A phenylalanine on a helix of the target offers a binder a broad, nonpolar ring beside a strongly acidic stretch of surface. The target is a CheY chemotaxis protein or CheY-like receiver (REC) domain from Chitinophagaceae.

Target sequence: MTTPYEPGQVLRILIAEDDIDDQEILGETLDKLHPAAEVVMVSNGLKAVKNLEASSDDALPNLMILDYNMPELNGEQVLEALSGHPRYNRIYKVVLSTSSSPYYKSACLALGAHGYHTKPTSFIEFEELISALLEACTNHQF

Starting design, a 64-residue minibinder: NPFDDMTMEELEIALADLMDRRKKTIEKIRESGGKDEHAKFKLKMILERMARVIERYEELLAEQ

Structure prediction before any mutation:
Amino acid sequence: MTTPYEPGQVLRILIAEDDIDDQEILGETLDKLHPAAEVVMVSNGLKAVKNLEASSDDALPNLMILDYNMPELNGEQVLEALSGHPRYNRIYKVVLSTSSSPYYKSACLALGAHGYHTKPTSFIEFEELISALLEACTNHQF
Amino acid sequence: NPFDDMTMEELEIALADLMDRRKKTIEKIRESGGKDEHAKFKLKMILERMARVIERYEELLAEQ
Repeated sequence: MTTPYEPGQVLRILIAEDDIDDQEILGETLDKLHPAAEVVMVSNGLKAVKNLEASSDDALPNLMILDYNMPELNGEQVLEALSGHPRYNRIYKVVLSTSSSPYYKSACLALGAHGYHTKPTSFIEFEELISALLEACTNHQF
Repeated sequence: NPFDDMTMEELEIALADLMDRRKKTIEKIRESGGKDEHAKFKLKMILERMARVIERYEELLAEQ
């Protein structure tokens, strides 16, 4: 049985983002697109890892959105900390960055990210991105 | 509109917070030489919210 999400289950989303404006954009976009989702917002990578470590397997997020540049642990370092632990395979993992660097993208994907995206520059683009991520995580096979 | 339900005191706090975020965002744009398009998007959002807060505050003043 590899069904990661079933209709009627609460969709859980963990966001690691230190910038309050980006937190608000993501939160408002998610509230518009999926108001029933349980969204946890943490302000750095270490808090993201500690949140996952404190969670039971059944309470792990379906989707994790990581900013690349964060204090404590950056997005790549968070991915590295989760790497090699099968319990996190059910989490659809995405990095958002202001950088379009192929090097950073390649490194994040090699560490288990399912996507790496440049941060959008409009609300419409954010809605399109988040809508695509919500669809991808509900179809995630692990 | 989240500001419609705020008291005048809450609007003052919200405006002060938005002004600080505006200052930080302008600095990010300046540091990038005007090239950080994501920060420019955030600045536009902050300015629009400040305008909403000011408008709502003035409405409440007129009701006094």

That ring is the target's Phe123, which forms a hydrophobic patch with Ile25 and Phe126. Nearby are the target's acidic Asp19, Asp21, Asp22, Glu24 and Glu28, and its loop from Lys119 to Ser122. The binder meets this site mainly with its second helix. All structures and binding outcomes here are computed, and none has been tested by experiment. Every swap is made in the binder, and each candidate is compared with the parent sequence, the best design so far.

## Candidate 1: Arg49Trp

Arg49, on the binder's second helix, forms salt bridges with the target's Glu24 and Glu28. With tryptophan there, predicted binding is essentially unchanged, and the parent stays. The indole lies against the target's Asp21, Glu24 and Ile25 and hydrogen-bonds to Glu28, which also gains the binder's Arg52 as a partner. These gains may offset the lost salt bridges, including one between the binder's Lys42 and the target's Asp22.

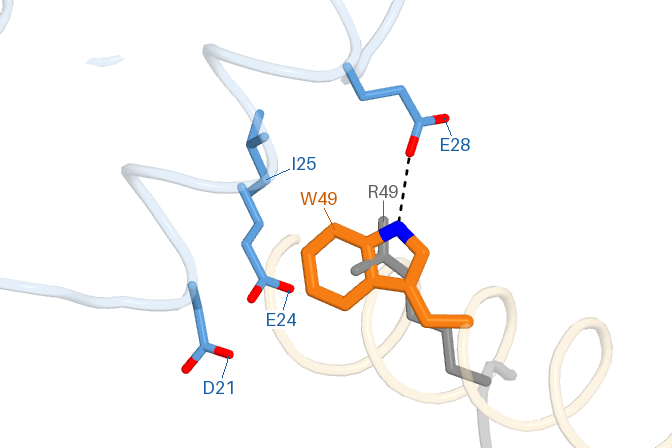
Arg49Trp beside the target's Asp21, Glu24, Ile25 and Glu28, with the old side chain gray, the new one orange and target residues blue. Dashes in these pictures mark polar contacts in a single prediction; the description keeps to bonds found in a majority of the models.

## Candidate 2: Met45Gln

Met45, one turn earlier, rests on the target's Asp21, Ile25 and Phe123. The candidate is predicted to bind more weakly. Glutamine still reaches Ile25 and Phe123, but its polar amide is probably a poor match for these nonpolar neighbors.

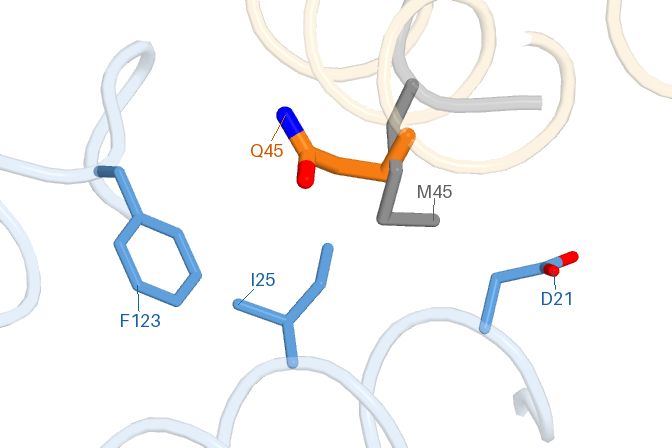
Met45Gln with the target's Asp21, Ile25 and Phe123.

## Candidate 3: Arg21Ile/Phe41Met/Ile46Asn

Arg21, on the binder's first helix, touches the target's Ile20 and pairs with its Asp21 and Glu24. On the second helix, Phe41 covers the target's Ile25, Thr121, Ser122, Phe123 and Phe126, while Ile46 touches Asp21. The combination is strongly disfavored by the calculation. No reliable binding arrangement emerges, and the lost charge, ring and packing could each contribute.

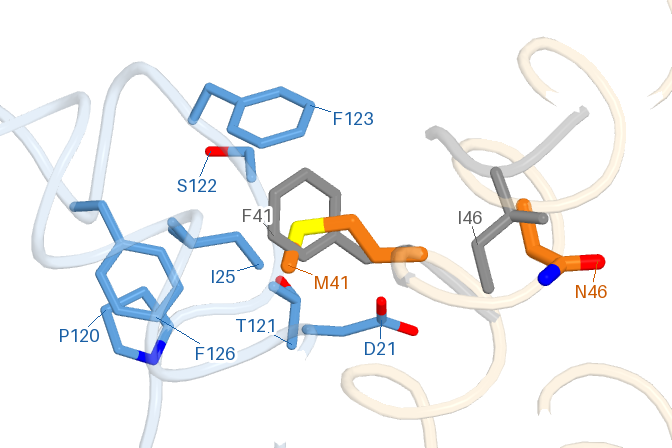
Phe41Met and Ile46Asn near the target's Asp21, Ile25, Phe123 and Phe126.

## Candidate 4: Glu37Gln/Phe41Thr/Arg49Tyr

The binder's Glu37 only grazes the target's Thr121, whereas Phe41 covers the hydrophobic patch and Arg49 pairs with Glu24 and Glu28. Predicted binding is sharply reduced, and the binder cannot be placed with confidence. A small threonine replacing the ring is a plausible cause, though the swaps cannot be separated.

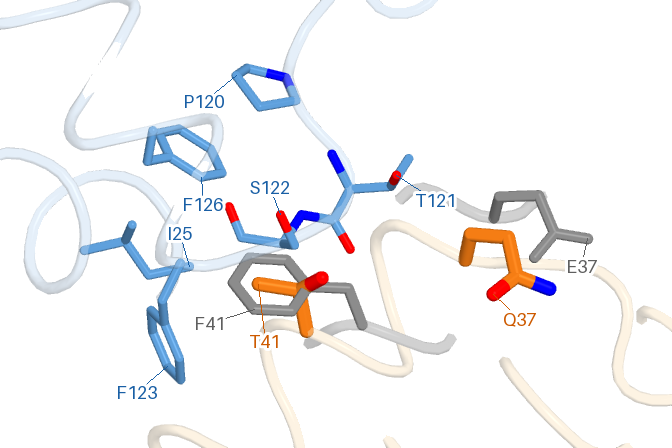
Phe41Thr and Glu37Gln near the target's Ile25, Thr121, Phe123 and Phe126.

## Candidate 5: Met45Ala

Alanine replaces the methionine that lies on the target's Asp21, Ile25 and Phe123. The swap is predicted to be tolerated, without displacing the parent. Alanine still touches Ile25 and Phe123, and the binder's Glu48 now meets Phe123. Both alanine and glutamine lose the Asp21 contact, so polarity seems to matter more here than length.

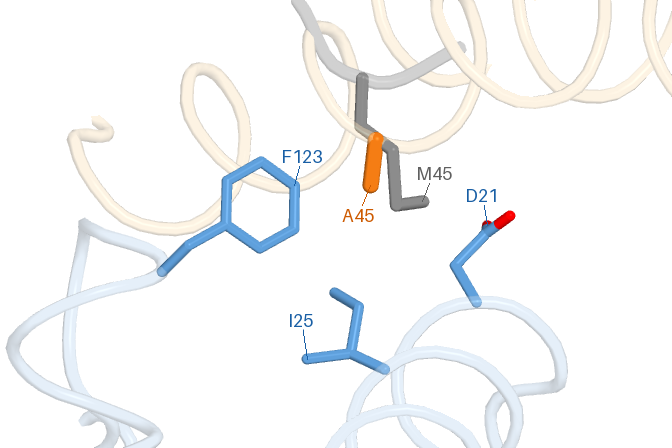
Met45Ala with the target's Asp21, Ile25 and Phe123.

## Candidate 6: Arg21Tyr

The binder's Arg21 lies against the target's Ile20 and forms salt bridges with Asp21 and Glu24. Tyrosine underperforms badly in silico. The model finds no dependable complex, suggesting that a neutral ring cannot replace a positive charge beside these carboxylates.

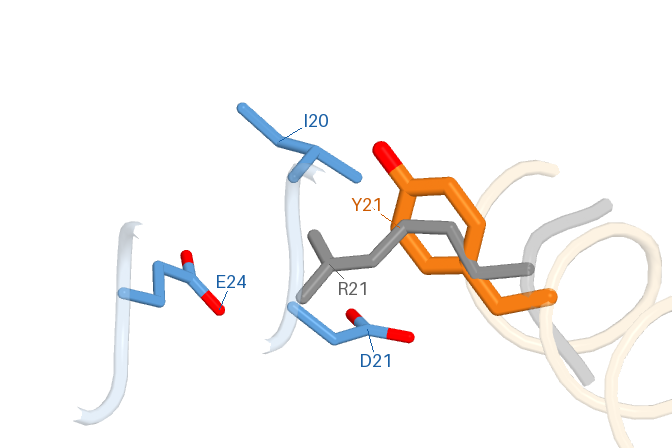
Arg21Tyr with the target's Ile20, Asp21 and Glu24.

## Candidate 7: Phe3Tyr/Arg49Trp/Val53Ala

Neither Phe3, in a loop at the binder's start, nor Val53, on its second helix, contacts the target consistently. Arg49 pairs with the target's Glu24 and Glu28. This candidate is predicted to bind more tightly and becomes the parent, with all three swaps carried forward.

Trp49 and Arg52 make the same contacts as in candidate 1, and Tyr3 and Ala53 make no lasting ones. Since Arg49Trp alone was neutral, the gain seems to need at least one of the other swaps, but the contacts do not explain why.

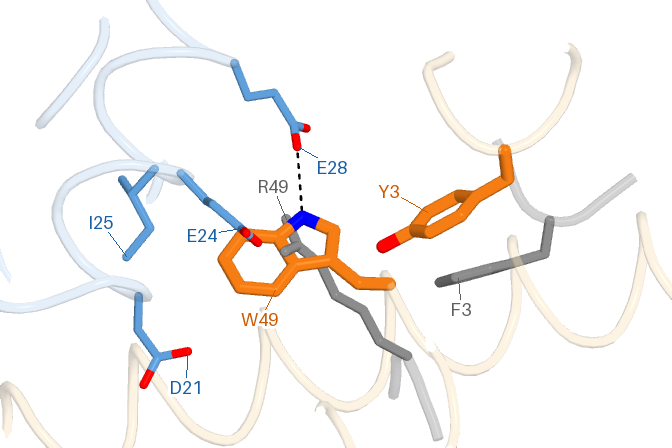
Arg49Trp and Phe3Tyr, shown with the target's Asp21, Glu24, Ile25 and Glu28.

## Candidate 8: Asn1Met

The binder's first residue has no stable contact with the target. Predicted binding is about the same with methionine, so the swap is not kept. Met1 reaches the target's Glu24, but a contact from a probably mobile terminus may be worth little.

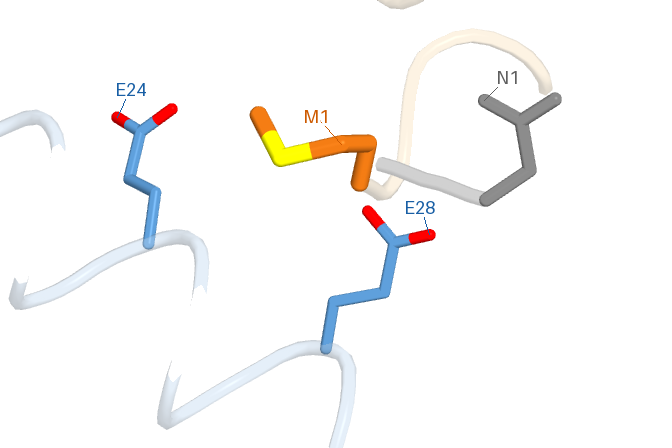
Asn1Met near the target's Glu24 and Glu28.

## Candidate 9: Lys42Trp

Lys42, on the binder's second helix, pairs with the target's Asp19 and touches Asp21. The swap is predicted to be severely damaging. Tryptophan contacts the target's Asp21, Ile25 and Phe123 and hydrogen-bonds to Asp22, but the binder's Phe41 and Met45 both lose Ile25. The indole probably crowds its neighbors while removing a useful charge, even though the binder's Lys28 takes over the Asp19 salt bridge.

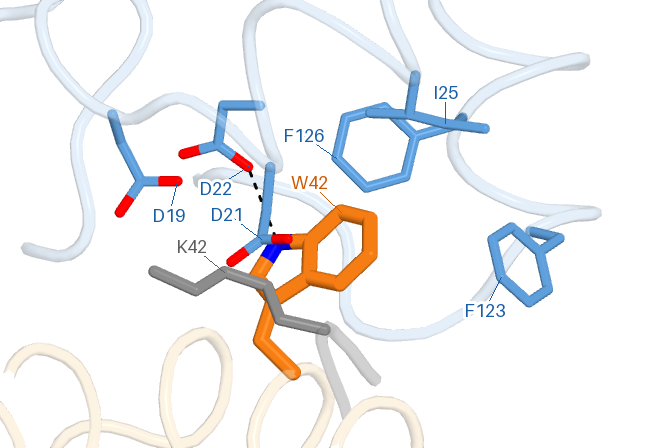
Lys42Trp among the target's Asp19, Asp21, Asp22, Ile25 and Phe123.

## Candidate 10: His38Tyr

His38, early in the binder's second helix, hydrogen-bonds to the target's Asp22 and the backbone of Pro120, and touches Thr98, Lys119 and Phe126. Tyrosine is predicted to be advantageous and joins the parent sequence. It gives up the backbone bond but keeps the other contacts, and adds packing against Asp22, Pro120 and Thr121. The larger ring likely fills this recess better while still offering the carboxylate a hydrogen-bond donor.

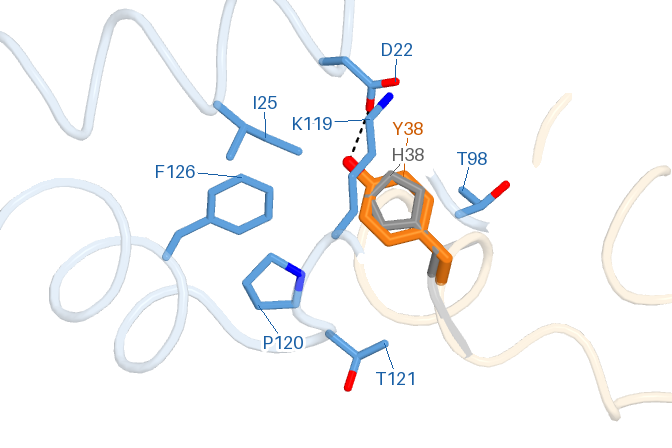
His38Tyr with the target's Asp22, Thr98, Lys119, Pro120, Thr121 and Phe126.

## Candidate 11: Glu37Asp/Tyr38Gly/Phe41His

The binder's Glu37 brushes the target's Thr121, Tyr38 sits between Asp22 and the loop, and Phe41 covers the hydrophobic patch. The calculation heavily disfavors this set and yields no trustworthy complex. Glycine removes one ring and may loosen the helix, while histidine makes the other ring polar, so several causes are possible.

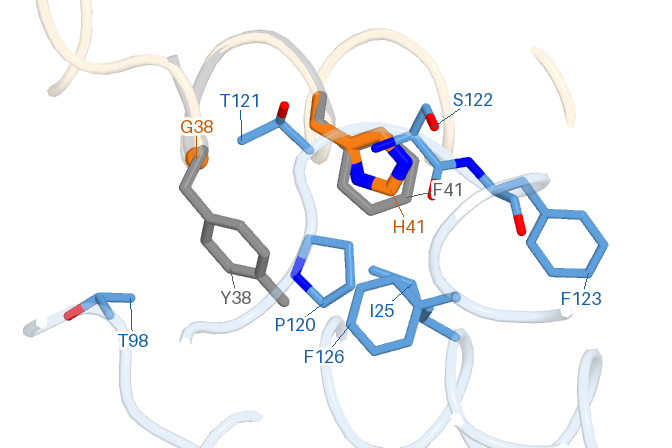
Phe41His and Tyr38Gly laid onto the earlier design's pose, near the target's Ile25, Thr98, Phe123 and Phe126.

## Candidate 12: Phe41His

This swap isolates the binder's Phe41, which contacts the target's Ile25, Thr121, Ser122, Phe123 and Phe126. The candidate is predicted to bind much more weakly. Histidine loses Ile25 but retains the rest. A ring alone is apparently not enough, and the patch seems to need the size and nonpolar character of phenylalanine.

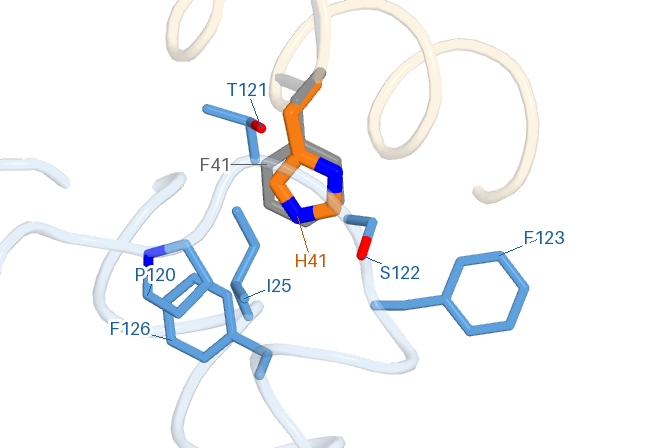
Phe41His with the target's Ile25, Thr121, Ser122, Phe123 and Phe126.

## Candidate 13: Tyr38Thr

The binder's Tyr38 hydrogen-bonds to the target's Asp22 and lies against Thr98, Phe126 and the loop. With threonine, predicted binding is greatly reduced. Only a glancing contact with Thr121 remains, although the binder's Lys42 regains its salt bridge to Asp22. Threonine has a hydroxyl too, but is presumably too short to deliver it or fill the space.

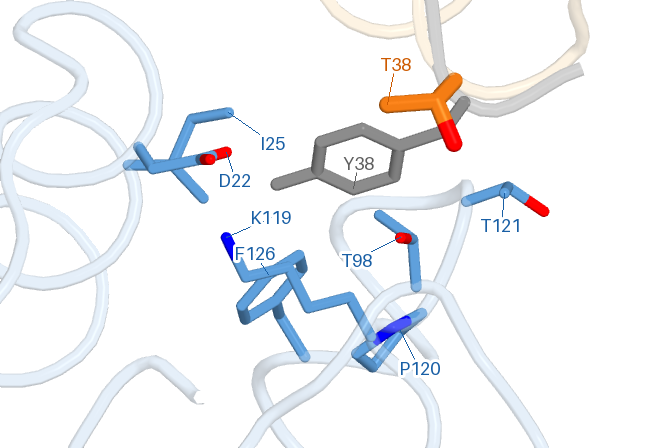
Tyr38Thr with the target's Asp22, Thr98, Lys119, Thr121 and Phe126.

## Candidate 14: Arg21Trp/Glu37Leu/Phe41Asn

The binder's Arg21 pairs with the target's Asp21 and Glu24, Glu37 skims Thr121, and Phe41 lies across the hydrophobic patch. The candidate underperforms by a wide margin in silico, with no well-defined placement. Other single swaps at positions 21 and 41 were each very costly, so either position could be responsible.

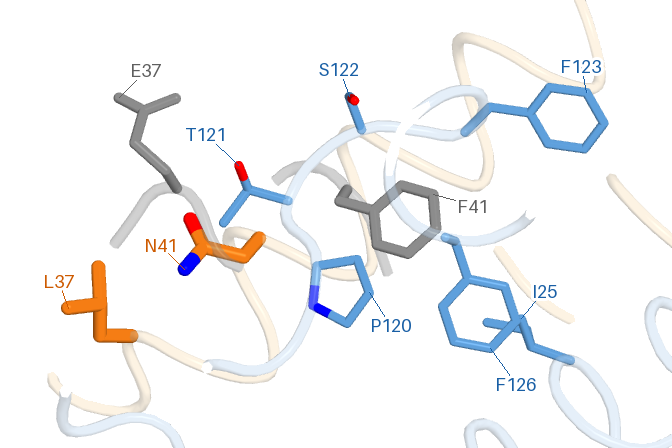
Phe41Asn and Glu37Leu near the target's Ile25, Thr121, Phe123 and Phe126.

## Candidate 15: Arg21Asp

This swap reverses the charge of the binder residue that pairs with the target's Asp21 and Glu24. It is predicted to be highly damaging. The new aspartate sits close to the target's Asp21, where repulsion is likely. Farther away, the binder's Tyr38 loses Pro120 and Thr121, and Met45 loses Phe123. Together with the tyrosine result, this points to a need for positive charge.

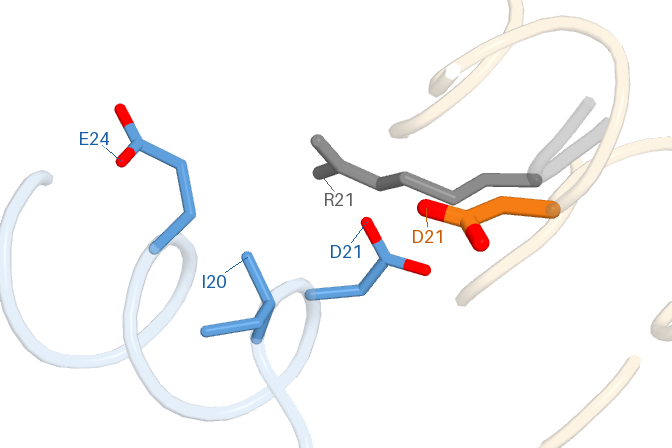
Arg21Asp with the target's Ile20, Asp21 and Glu24.

## Candidate 16: Tyr38Leu/Phe41Ser/Met45Ala

The binder's Tyr38 bridges the target's Asp22 and loop, while Phe41 and Met45 share Ile25 and Phe123. Predicted binding is drastically reduced, and the docking geometry is uncertain. Met45Ala was tolerated in an earlier parent, which makes the loss of the aromatic rings the likelier explanation.

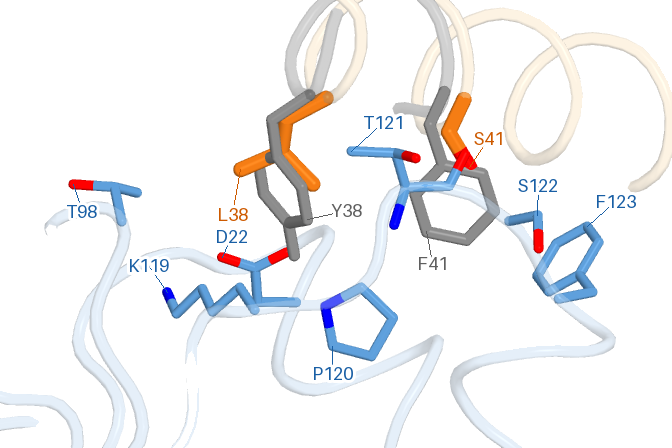
Tyr38Leu and Phe41Ser near the target's Asp22, Thr98, Lys119 and Phe123.

## Candidate 17: Phe41Asn/Met45Phe/Ile46Thr

The binder's Phe41 and Met45 lie on the target's hydrophobic patch, and Ile46 touches Asp21. The combination is strongly disfavored by the calculation, which settles on no credible complex. A ring at position 45 does not appear to make up for the other changes, though its own effect is unknown.

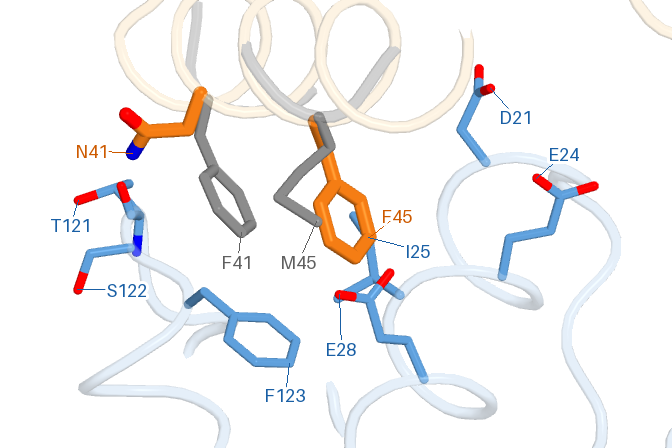
Phe41Asn and Met45Phe laid onto the earlier design's pose, near the target's Asp21, Ile25 and Phe123.

## The resulting design

The best design is candidate 10, which carries Phe3Tyr/His38Tyr/Arg49Trp/Val53Ala. It is predicted to bind far better than the starting design, and its interface is modelled with confidence.

Final sequence: NPYDDMTMEELEIALADLMDRRKKTIEKIRESGGKDEYAKFKLKMILEWMARAIERYEELLAEQ

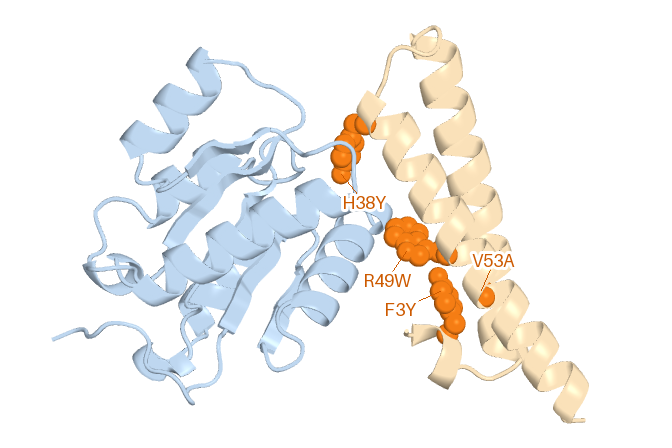
The final complex, with the target pale blue, the binder pale orange and side chains that differ from the start as orange spheres.

## What this target wants

The predictions favor an aromatic core flanked by positive charges. On the binder, they favor phenylalanine at position 41, against the target's Ile25, Phe123 and Phe126, and tyrosine at 38, reaching Asp22 while packing along the loop. They also favor keeping the binder's Arg21 opposite the target's Asp21 and Glu24, and Lys42 opposite Asp19.

Other binder positions allow more freedom. Position 45 accepts nonpolar methionine or alanine. Position 49 accepts arginine or tryptophan, the latter accompanied by a salt bridge from the binder's Arg52 to the target's Glu28. Tyr3 and Ala53 belong to the favored design, but their role is unexplained.

The calculations argue against a short side chain at binder position 38, polar replacements at 41 or 45, a bulky ring at 42, and neutral or acidic residues at 21.